The target is a BRO-N domain-containing protein from Lactobacillales.

Target sequence: MSEQQAMRVEMWEGHLIRFVDRGGEWEAVAKDVTDALGYRDPNIALRKMPAKYKGTYRVRITSNRAKAPYLQEMLTLKEQGIYRLIMRSNKPAAEAFQDWVFDVLKQLRQGAGLEGFQAFRLLDVQHQKAIMGQLNANLKAPRPADFMKANTIADKAVSNMYGHPKMVKKNAMTPAMLKSRQPVLSDTVELMSVKDRFGLNISISDAVYKKYSNRVADPERGPEP

Starting minibinder sequence: MDYYEAVKGLNDDELKKFLKKYAKKIRDELKKSKDPEDRLLFKMFLKIAYIFGFDDIYEELLK

Folding the sequences together gives this model.
């Protein structure tokens, strides 16, 4: 069944969000978006949504015996519909969810990877905001120094991966370095969160530098997808 | 077991030893517990094993 492959599932904070490819434009299943934002009924939440921002995705249902096959439609949202729904939400998590969804949509438009030599800075700004928000939410008493530590550890680890003798700051990194930095920053923030919650006496930097100690094979291409 | 008290103050080496000794107990008690705090605690131990590269511990927790 060659036509079943227009769907990708991503996870955001325990919510599965389905994305479907509608002729080169990716849309999100409306129920998944409204559930993630805390709405109870997608039909009510979307009642005043302009039709141009909505779509459908059909799944053929074949009934046994006495019934003909029928199509079950799933309501979907285009990027502008997702943005409009998020704009109506007053919840603090809506901004982080918006950043994440647009990140996913950009990755999907660019295929399986992220860009080649092009600057990756816009997508990276969105990832940076999401991870700093995660750190802020996870620490019992977040201070400015905690955010500086997370970024410094990530910058140093990526700089080492790419063979730089002096730490390269994020704003001077190549797109390949920025792509490599995202999982490093995520791991750093997760370890900081766990250390804080358990009261551990672990070294975040030692763990991260050890995990990411190998040099990249081709600095211009970055890690493979 | 009170896992928060058991691991409080542990350094990298002590944490590895604790997880190596108790991985099966952690999995059996926390992974599918009805208490969401227990499942969160399990996920935190899983993250530690993954990021530190404790591969044998990570695989045991996943069983």
């Amino acid at each position: 069944m060659s036509e079943q492959q227009a769907m990708r599932v991503e996870m955001w904070e325990g919510h599965l969000i389905r994305f479907v490819d509608r002729g080169g434009e990716w849309e999100a299943v409306a129920k998944d978006v409204t559930d993630a934002l805390g709405y109870r009924d997608p039909n009510i939440a979307l009642r005043k949504m302009p039709a141009k921002y909505k779509g459908t995705y059909r799944v053929r249902i074949t009934s046994n015996r006495a019934k003909a096959p029928y199509l079950q439609e799933m309501l979907t949202l285009k990027e502008q519909g997702i943005y409009r729904l998020i704009m109506r939400s007053n919840k603090p998590a809506a901004e982080a969810f918006q950043d994440w969804v647009f990140d996913v949509l950009k990755q999907l438009r660019q295929g399986a990877g992220l860009e080649g030599f092009q600057a990756f800075r816009l997508l990276d700004v969105q990832h940076q905001k999401a991870i700093m928000g995660q750190l802020n939410a996870n620490l019992k008493a977040p201070r400015p120094a905690d955010f500086m530590k997370a970024n410094t550890i990530a910058d140093k680890a990526v700089s080492n991966m790419y063979g730089h003798p002096k730490m390269v700051k994020k704003n001077a990194m190549t797109p390949a370095m920025l792509k490599s930095r995202q999982p490093v920053l995520s791991d750093t923030v997760e370890l900081m969160s766990v250390k804080d919650r358990f009261g551990l006496n672990i070294s975040i930097s030692d763990a991260v530098y050890k995990k990411y100690s190998n040099r990249v094979a081709d600095p211009e291409r970055g890690p493979e997808p | 077991m009170d896992y928060y008290e058991a691991v409080k103050g542990l350094n990298d080496d002590e944490l590895k030893k604790f997880l190596k000794k108790y991985a099966k107990k952690i999995r059996d008690e926390l992974k599918k517990s009805k208490d969401p705090e227990d499942r969160l605690l399990f996920k935190m131990f899983l993250k530690i094993a993954y990021i530190f590269g404790f591969d044998d511990i990570y695989e045991e927790l996943l069983k």

All structures and effects on binding described here are computed predictions, not measurements.

What does K43R, in the binder's third helix, do? It is predicted to be neutral, so the starting design remains the baseline. The substitution keeps the positive charge, and neither side chain makes a lasting contact with the target. Elsewhere, binder Asp12 loses its contacts with target Ile202 and Ser203, at no apparent cost.

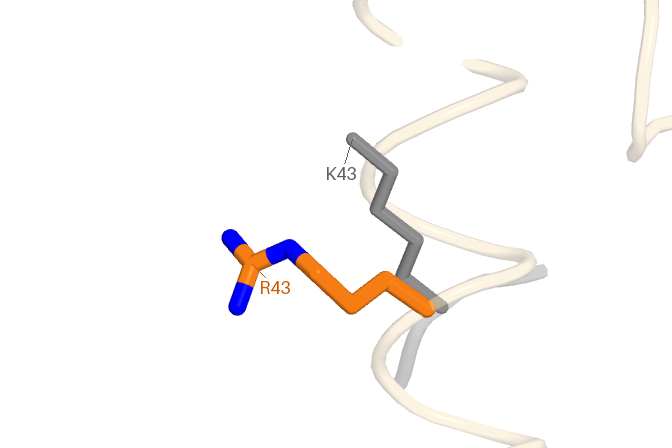
K43R, with the old side chain in gray and the new one in orange; target residues, blue in close-ups, are too distant to appear here. Dashes in these pictures mark polar contacts in a single prediction; the text follows the consensus of the predictions, so the two can differ.

How does E37S+K47M, also in helix 3, fare? It ranks far worse and is dropped. In the baseline, binder Glu37 forms a salt bridge with target Arg197, and binder Lys47 lies against target Glu190. The variant cannot be placed reliably on the target. Removing charges that complement the target is a plausible cause, though neither substitution is tested alone.

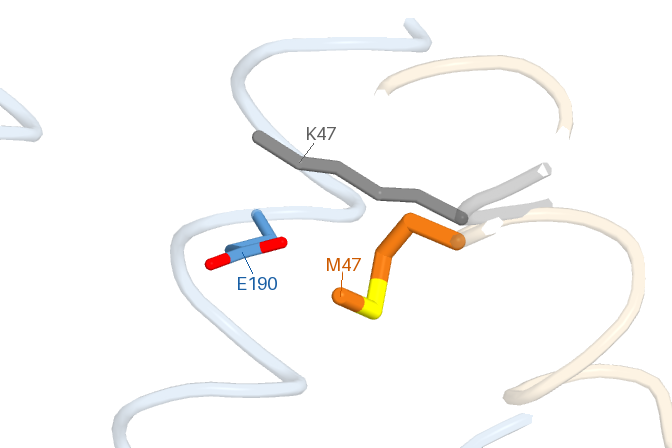
K47M, shown with target Glu190.

What about D12L+I51V, in helices 2 and 3? The calculation disfavors the pair, and the baseline stays. Binder Asp12 had touched target Ile202 and hydrogen-bonded to the backbone of Ser203, while binder Ile51 rested on target Asp187 and Leu191. Leucine's side chain cannot form that bond and valine has less reach, so either could matter, but the variant's position is too uncertain to tell.

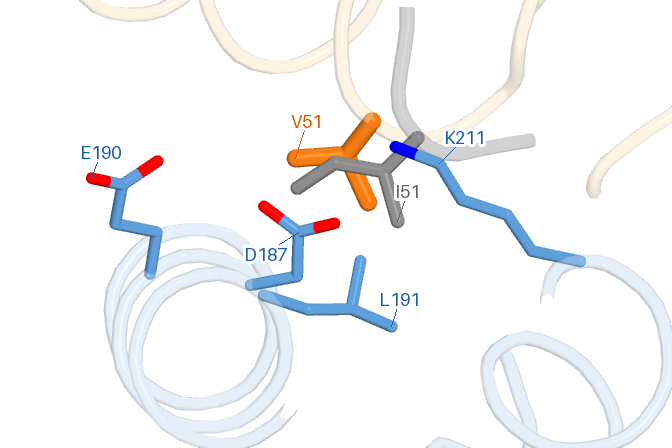
I51V, shown with target Asp187, Glu190, Leu191 and Lys211.

Does I48V+L62M make a difference? The modelled interaction gets stronger, and this variant becomes the baseline. In helix 3, Ile48 contacted target Val194 and Phe198, whereas the smaller Val48 meets only Val194. Position 62, in helix 4, has no stable target contact before or after. The contacts do not explain the gain or show which substitution supplies it.

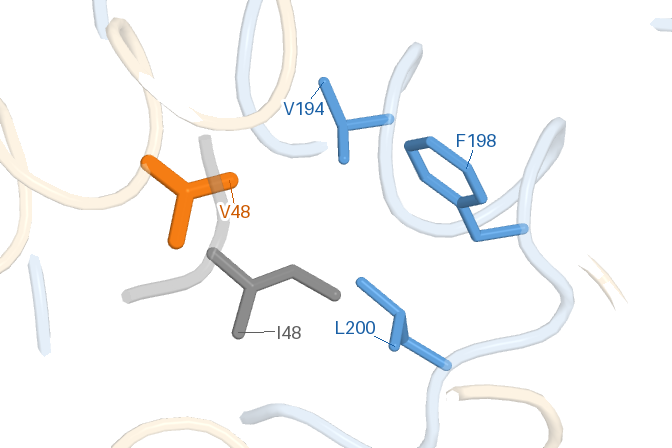
I48V, shown with target Val194, Phe198 and Leu200.

What happens with L10K, in the loop after the binder's first helix? It is expected to hurt and is not kept. The hydrogen bond between this residue's backbone and that of target Asn201 survives, but the binder shifts, and its Asp12 loses hold of target Ile202 and Ser203. Trading a hydrophobic side chain for a charged one may change how the loop sits.

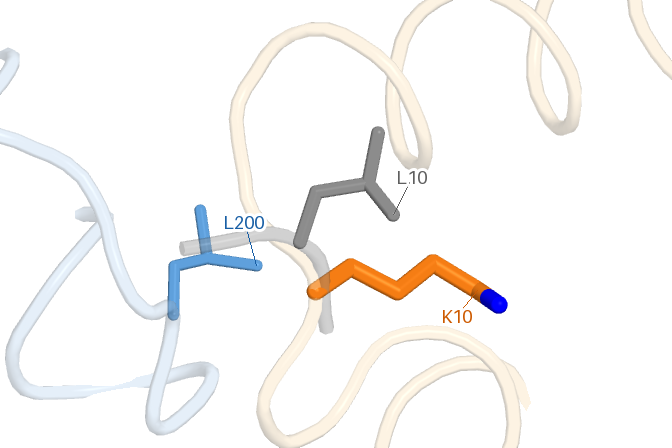
L10K, shown with target Leu200.

And F54W, in the loop after helix 3? This variant ranks better, so Trp54 joins the baseline. Neither aromatic residue contacts the target consistently. The larger ring might act through the binder's own structure, but the interface offers no direct explanation.

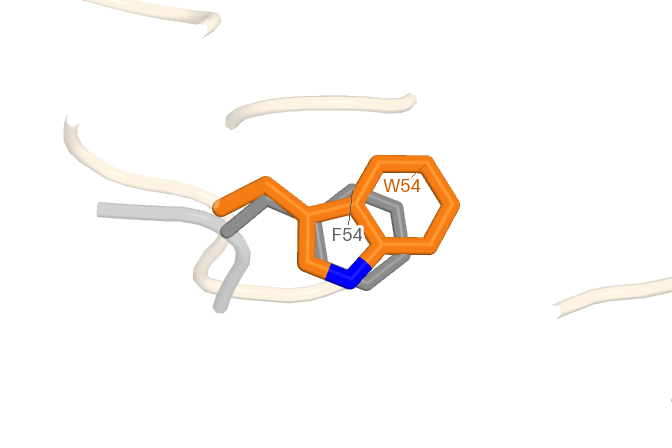
F54W, with no target residue near enough to draw.

How does the design respond to F52I, in helix 3? The substitution is predicted to be deleterious, and Phe52 stays. Its ring nestles against target Leu191, Ile202 and Ala207, while isoleucine only grazes Leu191 and Ala207 and misses Ile202. This nonpolar patch seems to need the reach or shape of the ring as well as its hydrophobicity.

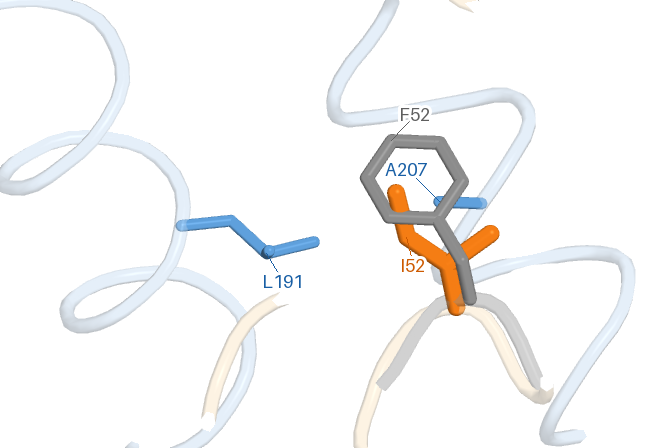
F52I with target Leu191 and Ala207, the old binder overlaid on the new pose.

Does K43R behave differently on the current baseline? The ranking again hardly moves, and Lys43 is retained. Neither lysine nor arginine engages the target steadily, which probably explains why they are interchangeable.

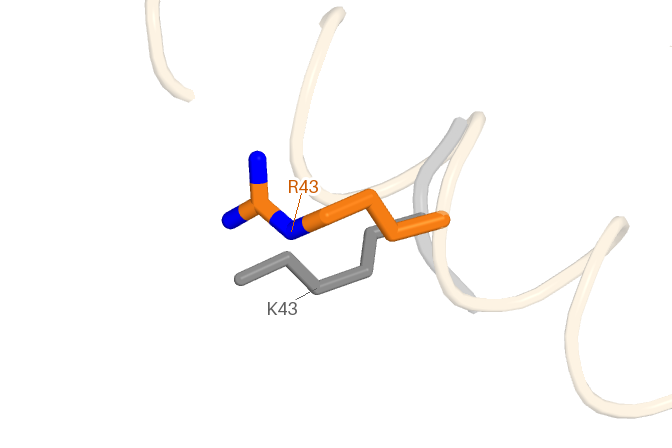
K43R, with no target residue within drawing range.

What comes of V7A, in helix 1? The modelled interaction gets much weaker, and the variant is set aside. Val7 touches both Phe198 and Leu200 of the target, but alanine reaches only Phe198. Binder Tyr4 also loses its hydrogen bond to target Arg197, and binder Leu15 its contact with Leu200. Valine's extra bulk appears to help seat these other residues too.

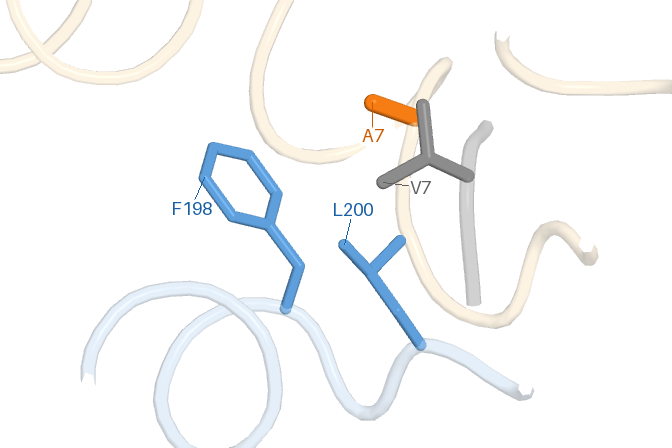
V7A, shown with target Phe198 and Leu200.

Where does I51Y, in helix 3, land? It is strongly disfavored by the calculation, leaving the baseline unchanged. Ile51 sits against target Asp187 and Leu191, and with tyrosine there, no dependable binding arrangement emerges. The long ring may be a poor fit for a site that accommodates a compact, branched side chain.

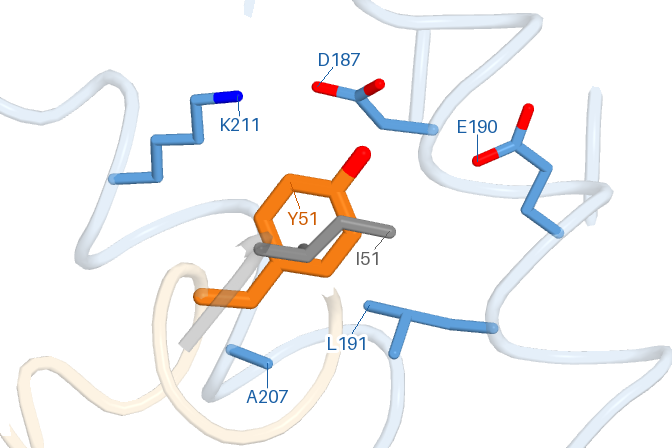
I51Y, shown with target Asp187, Glu190, Leu191, Ala207 and Lys211.

What is the effect of D12T, in helix 2? It ranks worse, so Asp12 remains. Aspartate contacts target Ile202 and hydrogen-bonds to the Ser203 backbone, whereas threonine just brushes target Asn201 and Ile202. The missing bond may contribute, but the first K43R variant lost it without penalty, so it is unlikely to be the whole story.

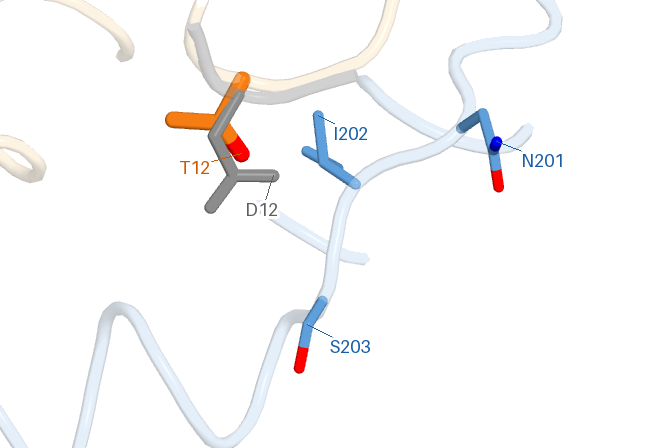
D12T, shown with target Asn201, Ile202 and Ser203.

How about I51R? It is expected to hurt badly and is discarded. Arginine could in principle pair with target Asp187, but isoleucine's contacts with Asp187 and Leu191 give way to an uncertain placement of the binder. Together with the tyrosine result, this suggests that larger, more polar side chains suit position 51 poorly.

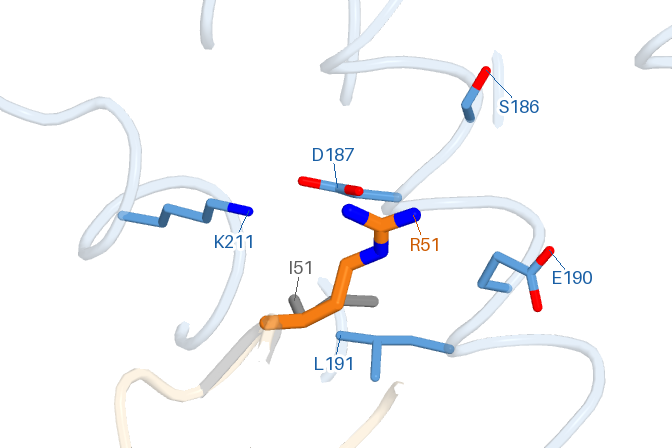
I51R overlaid on the earlier design's pose, with target Ser186, Asp187, Glu190, Leu191 and Lys211.

Does L41I, in helix 3, matter? It ranks far better and is carried into the baseline. Leucine and isoleucine both lean on target Phe198, so the contact partner does not account for the gain. The two are isomers, and branching closer to the backbone may give isoleucine a better fit against the ring or within the binder.

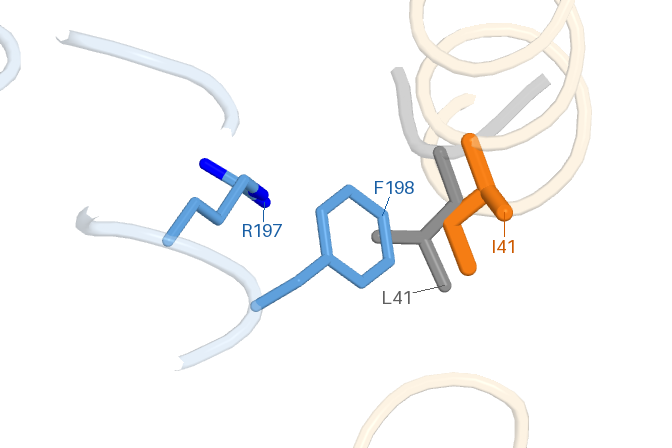
L41I, shown with target Arg197 and Phe198.

What does L15V+I41L bring? The pair is predicted to be strongly deleterious and is not adopted. Position 15, in helix 2, still meets target Leu200, and position 41 still meets target Phe198. Since I41L undoes the previous large gain, it could explain much of the drop, leaving the effect of the shorter Val15 unresolved.

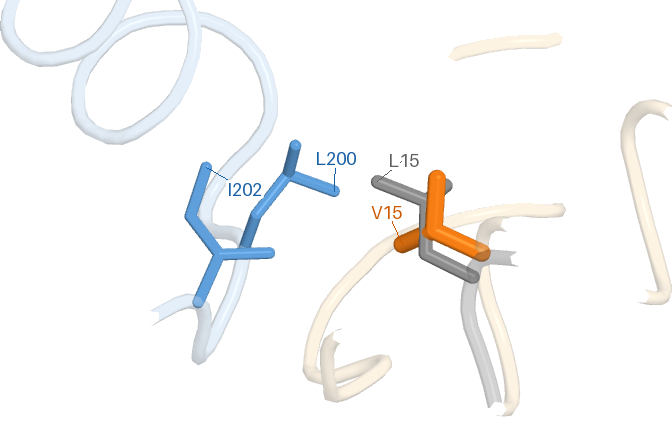
L15V, shown with target Leu200 and Ile202.

What if helix 3 carries M44S+V48A? The variant ranks about level with the baseline, which stays in place. Met44 contacts target Val194, Arg197 and Phe198, and serine keeps Val194 and Phe198. Ala48 gives up valine's contact with Val194 and only skims target Leu191. Meanwhile, binder Tyr50 comes to rest on target Lys211, which may offset what the smaller side chains lose.

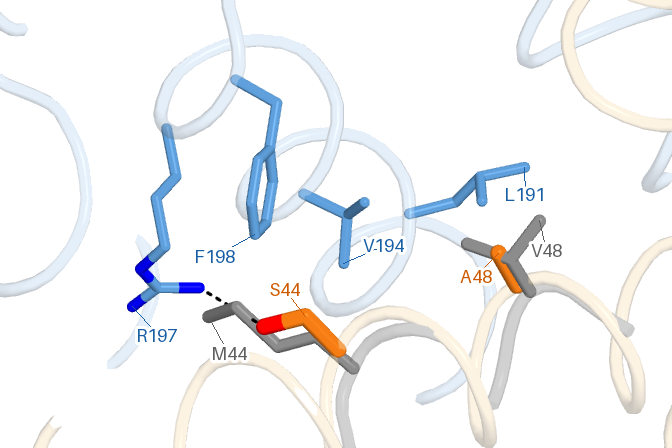
M44S+V48A, shown with target Leu191, Val194, Arg197 and Phe198.

How does L15D, in helix 2, turn out? The modelled interaction becomes far weaker, and Leu15 is kept. Leucine lies against target Leu200, while the aspartate variant has no well-defined place on the target. A likely reason is the cost of pulling a charged group out of water and setting it against a nonpolar side chain.

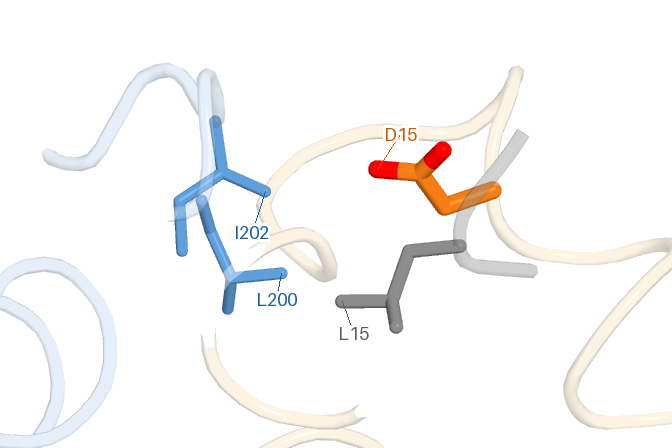
L15D overlaid on the earlier design's pose, with target Leu200 and Ile202.

The best design overall is therefore L41I+I48V+F54W+L62M. It ranks far better than the start, and its interface is predicted with confidence.

Final sequence: MDYYEAVKGLNDDELKKFLKKYAKKIRDELKKSKDPEDRLIFKMFLKVAYIFGWDDIYEELMK

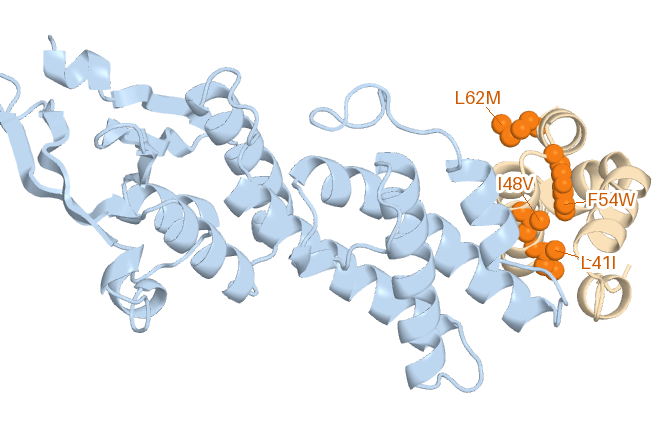
The final complex, with the target in pale blue, the binder in pale orange and the side chains that differ from the start as orange spheres.

For this target, the predictions favor well-fitted hydrophobic side chains over the patch formed by its Leu191, Val194, Phe198, Leu200 and Ile202. On the binder, that means valine at 7, leucine at 15, isoleucine at 41 and 51, and phenylalanine at 52. Binder Tyr4 and Phe45 also contact Phe198, though neither is varied. Met44 and Val48 tolerate shrinking together, and position 43 accepts lysine or arginine. Trp54 and the Val48 and Met62 pair are favored for reasons the contacts do not reveal.

Around that patch, the favored design keeps hydrogen bonds from its Tyr4 to target Arg197 and from its Gly9 and Leu10 backbone to target Gly199 and Asn201. Aspartate is preferred to threonine at binder position 12, despite the like charge of nearby target Asp206. Binder Glu37 and Lys47 are best not replaced together, although the Glu37 salt bridge is absent from the final model. Above all, the predictions argue against alanine at 7, aspartate at 15 and tyrosine or arginine at 51, and less strongly against lysine at 10 and isoleucine at 52.